The target was the XRE family transcriptional regulator from Rhodococcus hoagii.

Target sequence: MAYAIRLRRDELEHHMAAAGMTQQKDLAAAMHMSEPAISRALNHGRFGEGFIAGLLGAFPSLAFEDFFEIVAEERRYTVRQAAQRLGAPEAWYTEQLIAGVLPGRMIRSQWWLTERDIAACVDRLANSSRS

Starting minibinder: MPSYREGRAILRSLLRRVFGLDDDDEDDFPYFDGDRDEQFASIFLRILRRHFGVDDITEDDVEEEIRDFYRARRR

All structures and outcomes described here were predicted by computation, and none was measured.

## Mutant 1

The binder received three replacements: leucine 14 to methionine, aspartate 24 to tryptophan and arginine 46 to threonine. Leu14, in helix 1, lay against target Tyr3 and Ile70, loop residue Asp24 had no stable partner, and Arg46, in helix 2, formed a salt bridge with target Glu65.

Predicted binding regressed from that of the parent, the best design so far, which was kept. The mutant could not be placed reliably on the target. Losing the salt bridge may have contributed, but the three effects could not be separated.

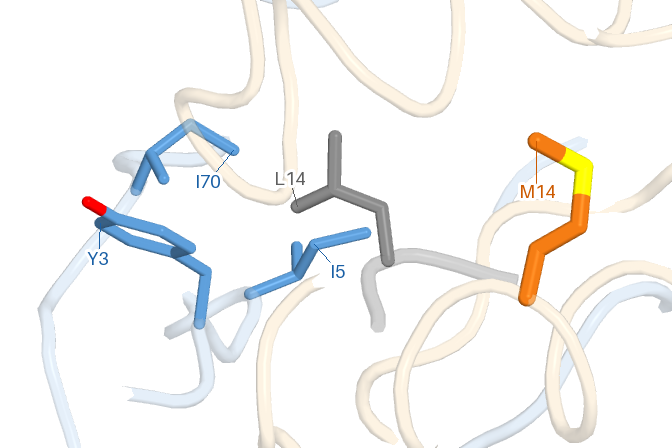
Leucine 14 to methionine, overlaid on the parent's pose, with the old side chain gray, the new one orange and target Tyr3, Ile5 and Ile70 blue. Only one of the repeated predictions is pictured each time, with dashes for its possible hydrogen bonds; the text follows the consensus of the predictions, so the two can differ.

## Mutant 2

This mutant combined leucine 14 to isoleucine, valine 18 to methionine and isoleucine 43 to glutamate. Leu14 touched target Tyr3 and Ile70, and Ile43 touched target Phe64. Val18 rested on target Glu49 and Ile52, sharing a backbone hydrogen bond with the former.

Modelled binding was worse than the parent's, and the set was dropped. No dependable pose emerged. Placing a carboxylate against an aromatic ring at position 43 was one plausible cost.

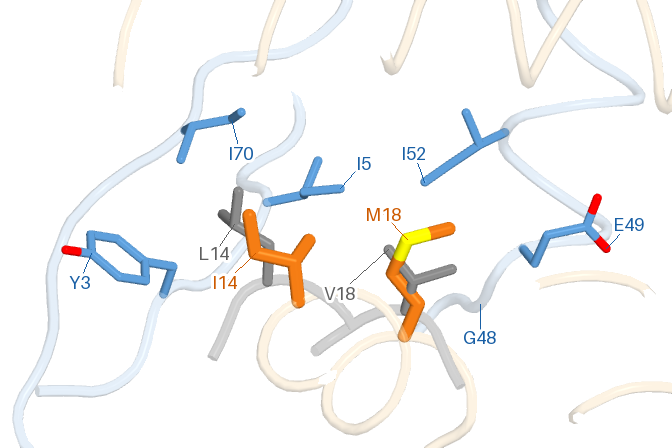
Valine 18 to methionine and leucine 14 to isoleucine, near target Tyr3, Glu49, Ile52 and Ile70.

## Mutant 3

The replacements were leucine 21 to valine, aspartate 23 to glutamate and glycine 34 to glutamate. Loop residue Leu21 grazed target Arg46 and Phe47, while Asp23 and Gly34 made no lasting contact.

Versus the parent, this was predicted to be the stronger binder, and it became the new parent. None of the new side chains held onto the target, although binder Arg17 gained a salt bridge with target Glu73. Replacing a flexible glycine may have steadied helix 2, but no replacement was tested alone.

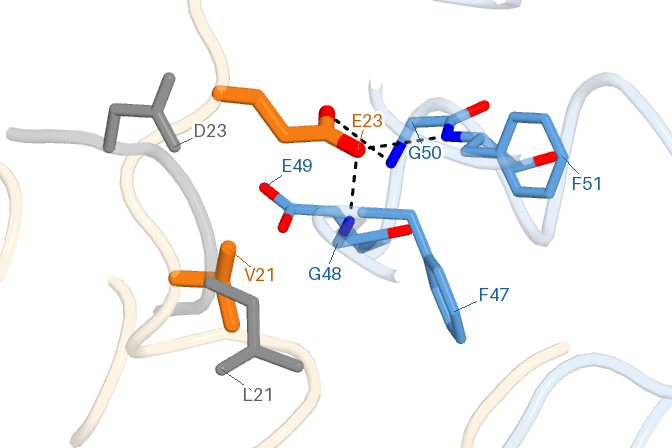
Aspartate 23 to glutamate and leucine 21 to valine, with the parent overlaid on the new pose, near target Phe47, Glu49 and Phe51.

## Mutant 4

Next came aspartate 28 to asparagine, isoleucine 43 to glutamine and phenylalanine 52 to isoleucine. Loop residue Asp28 had no regular partner. In helix 2, Ile43 met target Phe64, and Phe52 met target Tyr3 and Ile70.

The combination greatly reduced predicted binding and was discarded. Its pose was uncertain, but a polar amide at 43 and a smaller side chain at 52 may have weakened two hydrophobic patches at once.

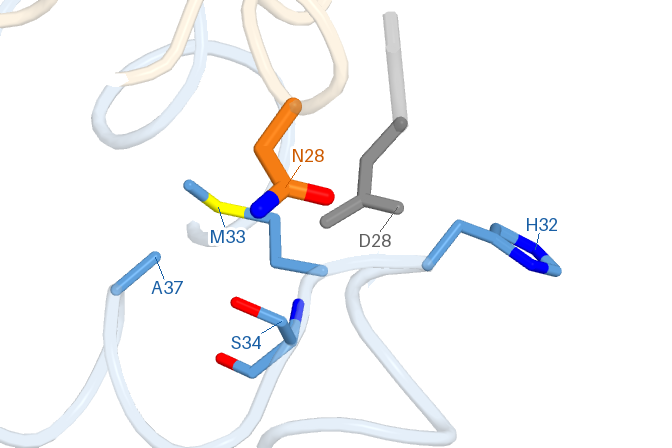
Aspartate 28 to asparagine, overlaid on the parent's pose, near target His32, Met33, Ser34 and Ala37.

## Mutant 5

Arginine 73 to phenylalanine changed a helix 3 residue that formed a salt bridge with target Glu49.

The replacement was neutral for computed binding, so the parent stayed. Phe73 found no stable contact. Binder Arg17 traded its bridge to target Glu73 for contact with target Ile5 and hydrogen bonds to the target backbone at Gly45 and Phe47, while binder Leu14 left target Ile70. The bridge from position 73 seemed dispensable.

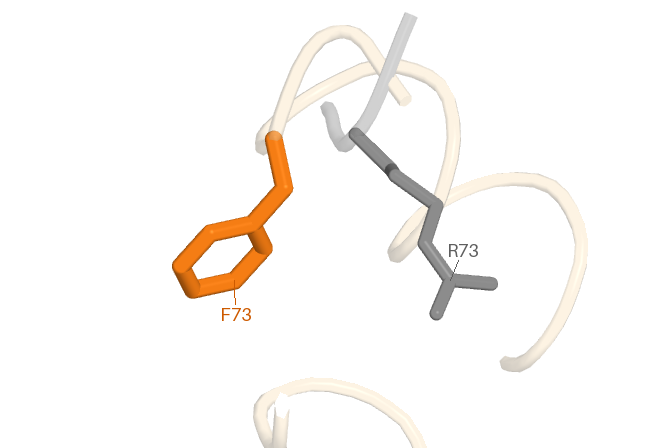
Arginine 73 to phenylalanine, with no target residue near enough to draw.

## Mutant 6

Aspartate 37 to serine altered a helix 2 position with no persistent target contact.

Incorporating it boosted predicted affinity, and it was carried forward. Ser37 did not engage the target either, but binder Tyr70 gained a hydrogen bond to target Glu49. Removing a negative charge may have eased the approach to that glutamate, though direct contacts did not explain the gain.

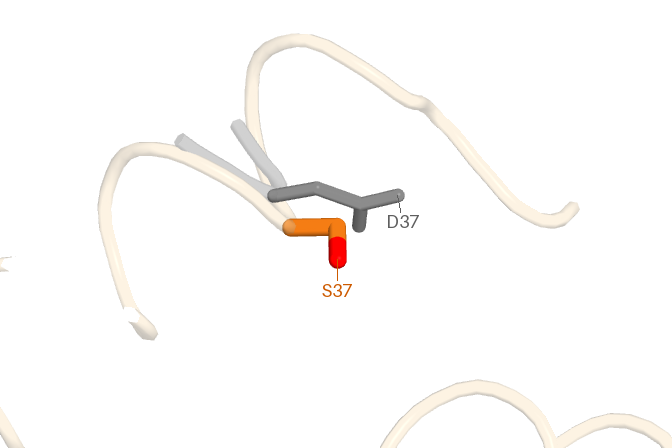
Aspartate 37 to serine, with no target residue within drawing range.

## Mutant 7

This mutant carried phenylalanine 19 to tyrosine, aspartate 27 to asparagine and phenylalanine 52 to glutamine. Phe19 leaned on target Glu49, Asp27 formed a salt bridge with target Arg40, and Phe52 touched target Tyr3 and Ile70.

The prediction was a large regression from the parent, which was retained. No trustworthy pose was found. Neutralizing Asp27 and putting a polar group at hydrophobic position 52 were both possible causes.

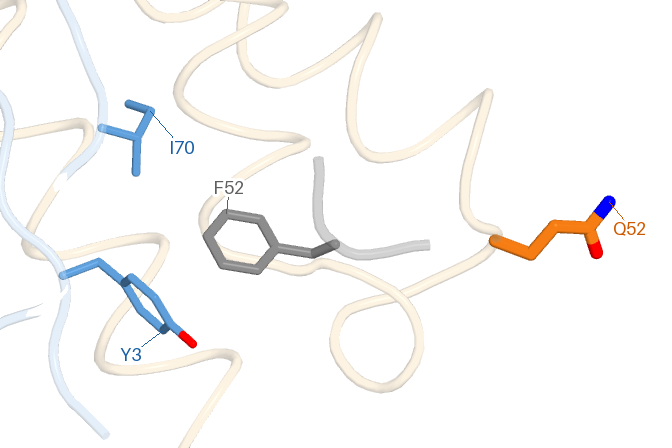
Phenylalanine 52 to glutamine, overlaid on the parent's pose, beside target Tyr3 and Ile70.

## Mutant 8

Phenylalanine 52 to tyrosine added a hydroxyl to the ring that lay against target Tyr3 and Ile70.

Computed binding was worse than the parent's, so phenylalanine stayed. Tyr52 kept target Tyr3 but lost Ile70, while binder Val21 gained contact with target Phe47 and Gly48. The site probably preferred a wholly nonpolar ring, since a hydroxyl is costly to bury without a partner.

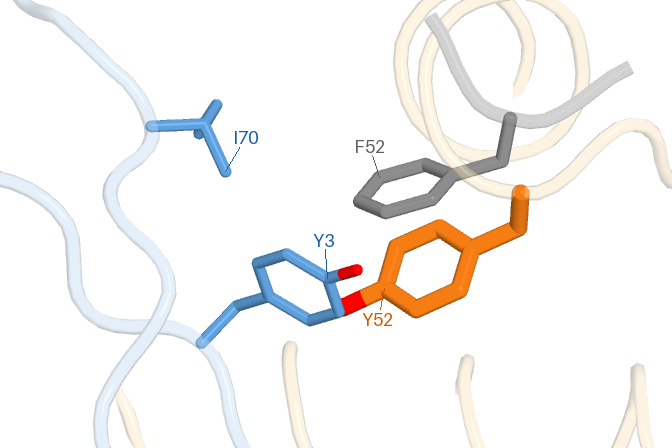
Phenylalanine 52 to tyrosine, beside target Tyr3 and Ile70.

## Mutant 9

The replacements were leucine 14 to tyrosine, proline 30 to leucine and isoleucine 43 to methionine. Leu14 contacted target Tyr3 and Ile70, loop residue Pro30 touched target Glu49, and Ile43 met target Phe64.

This was predicted to be a much weaker binder than the parent and was set aside. Its placement was unresolved. Crowding at 14, a looser loop and a different shape at 43 could each have mattered.

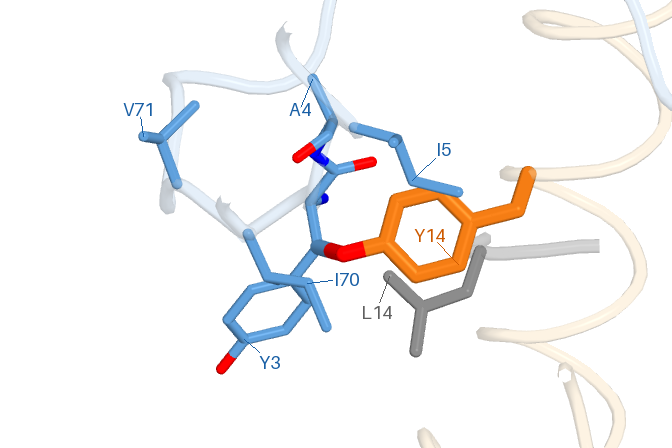
Leucine 14 to tyrosine, among target Tyr3, Ala4, Ile5, Ile70 and Val71.

## Mutant 10

Valine 18 to isoleucine came with phenylalanine 19 to isoleucine and phenylalanine 40 to alanine. All three original residues touched target Glu49. Val18 also reached target Ile52, and Phe40, in helix 2, covered target Ile52 and Ala53.

Together they reduced modelled binding and were not kept. The binder shifted: Ile18 met target Ile5, Phe47, Gly48 and Glu49 without the backbone hydrogen bond, while Ile19 and Ala40 touched only Glu49. Binder Gln39 and Ile43 picked up target Ala53 and Ile52, respectively, apparently without making up for the original fit.

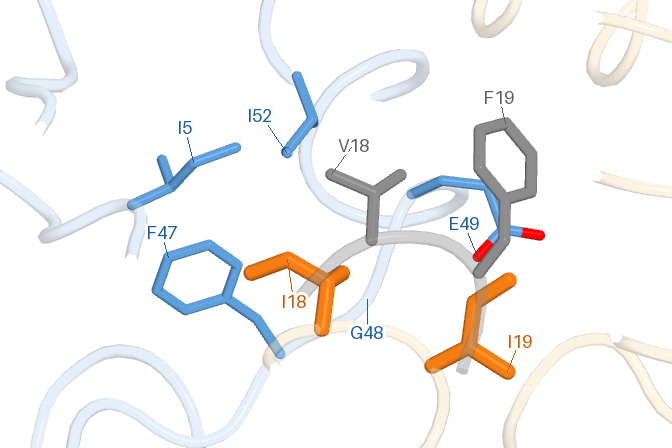
Valine 18 to isoleucine and phenylalanine 19 to isoleucine, near target Ile5, Phe47, Glu49 and Ile52.

## Mutant 11

This mutant combined phenylalanine 19 to asparagine, phenylalanine 29 to lysine and arginine 46 to valine. Phe19 rested on target Glu49, loop residue Phe29 brushed it, and Arg46 paired with target Glu65.

The set was a large loss for predicted binding, and the parent stood. No reliable complex was obtained. Giving up two aromatic rings and a salt bridge together perhaps removed too much support.

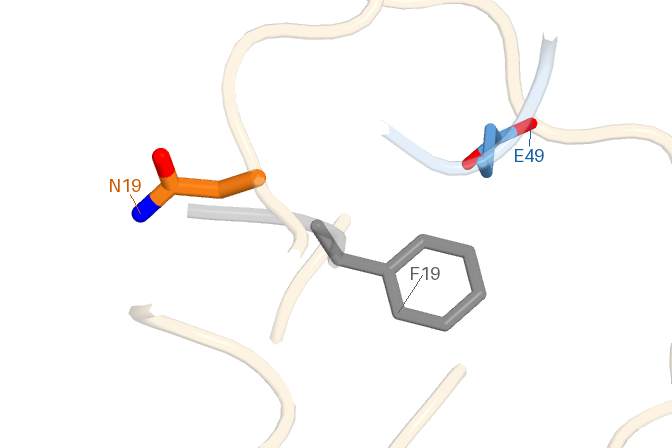
Phenylalanine 19 to asparagine, overlaid on the parent's pose, beside target Glu49.

## Mutant 12

Phenylalanine 40 to asparagine changed only the residue spanning target Glu49, Ile52 and Ala53.

Incorporating it lowered expected affinity, so it was dropped. Asn40 touched and hydrogen-bonded to target Glu49 but no longer reached Ile52 or Ala53. The pose shifted, binder Ile43 slid from target Phe64 to Leu56, and binder Tyr70 lost its bond to Glu49. A new hydrogen bond apparently could not substitute for a broad hydrophobic surface.

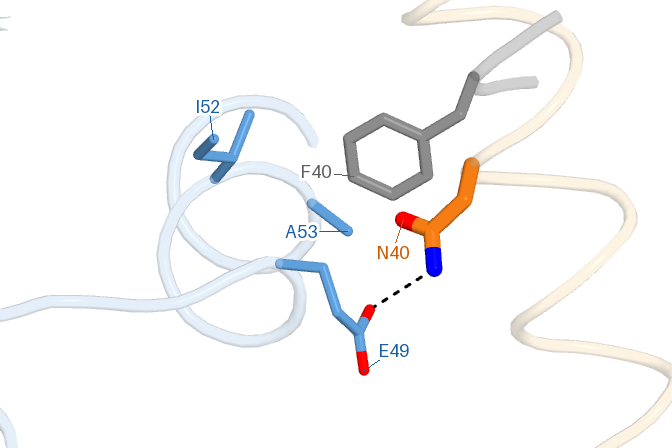
Phenylalanine 40 to asparagine, beside target Glu49, Ile52 and Ala53.

## Mutant 13

Arginine 46 to leucine changed the binder's salt-bridge partner for target Glu65.

Predicted binding regressed, and the parent was kept. Leu46 only skimmed Glu65. New bridges joined binder Arg50 to target Glu65 and binder Asp22 to target Arg46, but seemingly did not compensate. This suggested that binder position 46 needed its positive charge, consistent with the mutants containing threonine or valine there.

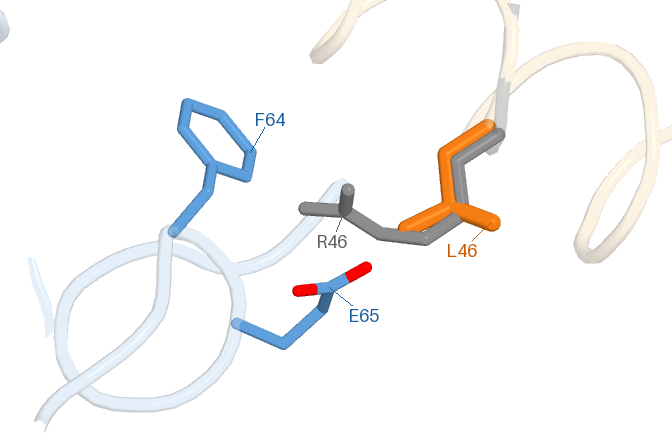
Arginine 46 to leucine, beside target Phe64 and Glu65.

## Mutant 14

Arginine 17 to glutamine altered a helix 1 residue that, in this parent, lightly touched target Ile5 and Phe47.

Modelled binding was better, and the mutant became the parent. Gln17 lay against target Ile5 and hydrogen-bonded to its backbone. Binder Leu14 gained target Ala4 and binder Phe29 gained target Gly50, although binder Phe44 lost Ile5. The shorter amide, able to donate and accept hydrogen bonds, probably suited this target strand better.

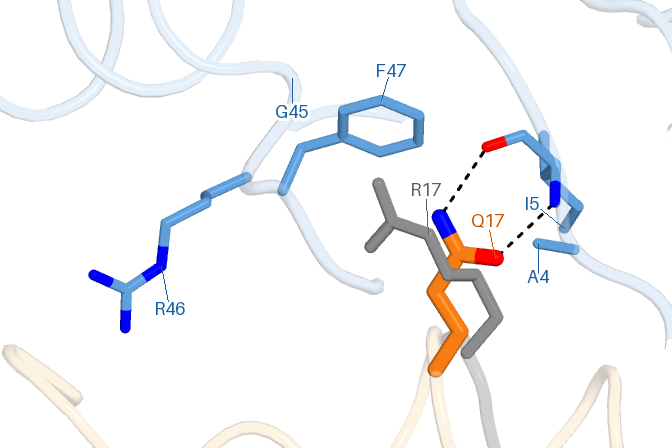
Arginine 17 to glutamine, near target Ala4, Ile5, Gly45, Arg46 and Phe47.

## Mutant 15

Glutamate 23 to aspartate restored the starting residue at a loop position now forming a salt bridge with target Arg46.

The mutant was predicted to bind about as well as the parent, and glutamate stayed. The shorter Asp23 lost the bridge, and binder Leu14 lost target Ile70. The ion pair probably contributed little, as is common in flexible loops.

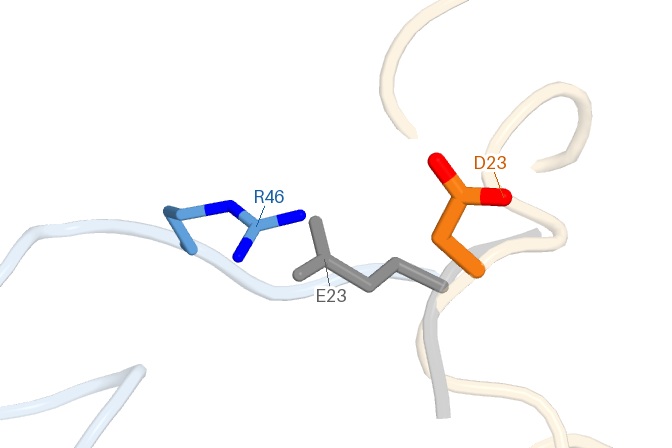
Glutamate 23 to aspartate, beside target Arg46.

## Mutant 16

The replacements were phenylalanine 29 to methionine, phenylalanine 40 to lysine and phenylalanine 52 to valine. Phe29 touched target Glu49 and Gly50, Phe40 covered target Glu49, Ile52 and Ala53, and Phe52 met target Tyr3 and Ile70.

They sharply reduced computed binding and were discarded. In a shifted pose, Met29 had no stable contact, Lys40 kept only target Glu49, now with a salt bridge, and Val52 kept only target Tyr3. The lost hydrophobic coverage likely outweighed the new charge pair.

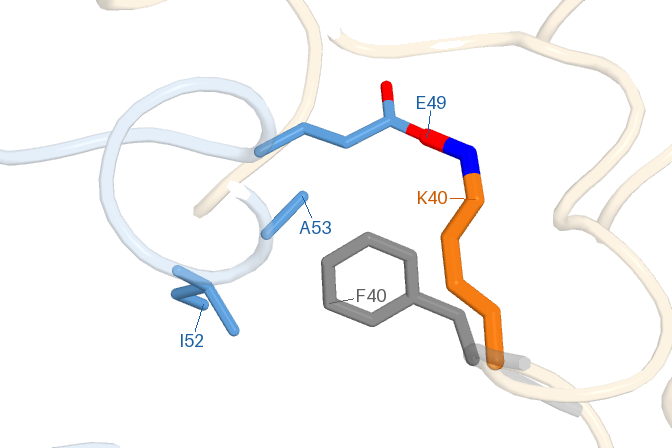
Phenylalanine 40 to lysine, beside target Glu49, Ile52 and Ala53.

## Mutant 17

Serine 13 to threonine came with serine 42 to glutamate and glutamate 63 to leucine. Ser13, in helix 1, hydrogen-bonded to the backbone of target Tyr3. Ser42 and Glu63, in helices 2 and 3, had no consistent target partners.

The set was a gain for predicted binding and was carried forward. Thr13 only grazed Tyr3, Glu42 and Leu63 remained unengaged, and binder Leu14 lost target Ile70. The contacts did not explain the improvement.

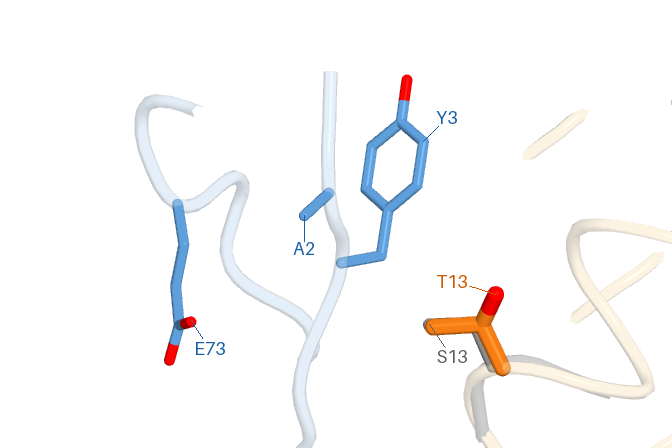
Serine 13 to threonine, near target Ala2, Tyr3 and Glu73.

## Mutant 18

This mutant carried aspartate 33 to glutamate, aspartate 60 to glutamate and tyrosine 70 to arginine. Neither aspartate contacted the target steadily, while Tyr70, in helix 3, hydrogen-bonded to target Glu49.

Incorporating them left predicted affinity essentially unchanged, so the parent stayed. The glutamates found no partners, and Arg70 formed a salt bridge with Glu49. One polar interaction seemingly stood in for another.

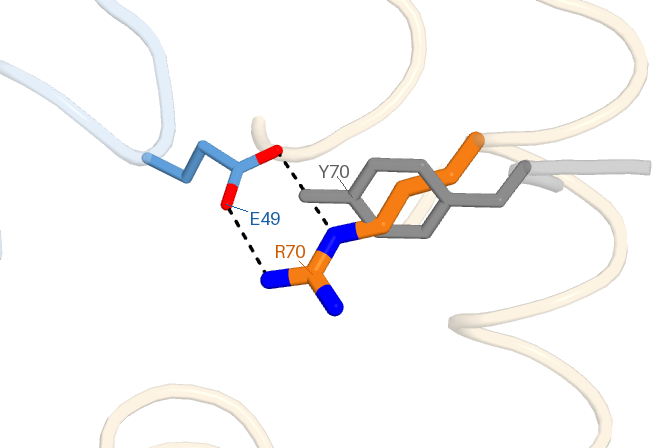
Tyrosine 70 to arginine, beside target Glu49.

## What the predictions favored

The best design was mutant 17: MPSYREGRAILRTLLRQVFGVDEDDEDDFPYFDEDRSEQFAEIFLRILRRHFGVDDITEDDVLEEIRDFYRARRR

It was predicted to bind far better than the start, with a confidently modelled interface. It had acquired Thr13, Gln17, Val21, Glu23, Glu34, Ser37, Glu42 and Leu63.

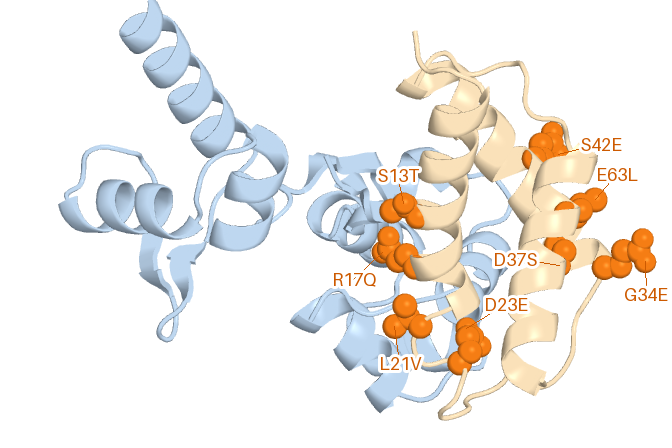
The final complex, with the target pale blue, the binder pale orange and side chains that differ from the start as orange spheres.

The predictions favored keeping the binder's hydrophobic face intact. In helix 1, that meant Ile10 and Leu14 against target Tyr3, Val18 against target Glu49 and Ile52, and Phe19 against Glu49. In helix 2, it meant Ile43 and Ile47 against target Phe64, with Ile47 and His51 against target Ile70. Single replacements gave the clearest support for nonpolar aromatic rings at 40 and 52, arginine at 46 opposite target Glu65, and glutamine at 17 beside the backbone of target Ile5. Evidence for 14, 18, 19 and 43 came only from combinations, and 10, 47 and 51 were never varied.

Apart from Gln17, predicted gains came from replacements at the rim or away from the interface, and peripheral salt bridges from 23 and 73 appeared optional. The predictions disfavored shrinking the central hydrophobic side chains or making them polar, even in exchange for a hydrogen bond or salt bridge to target Glu49.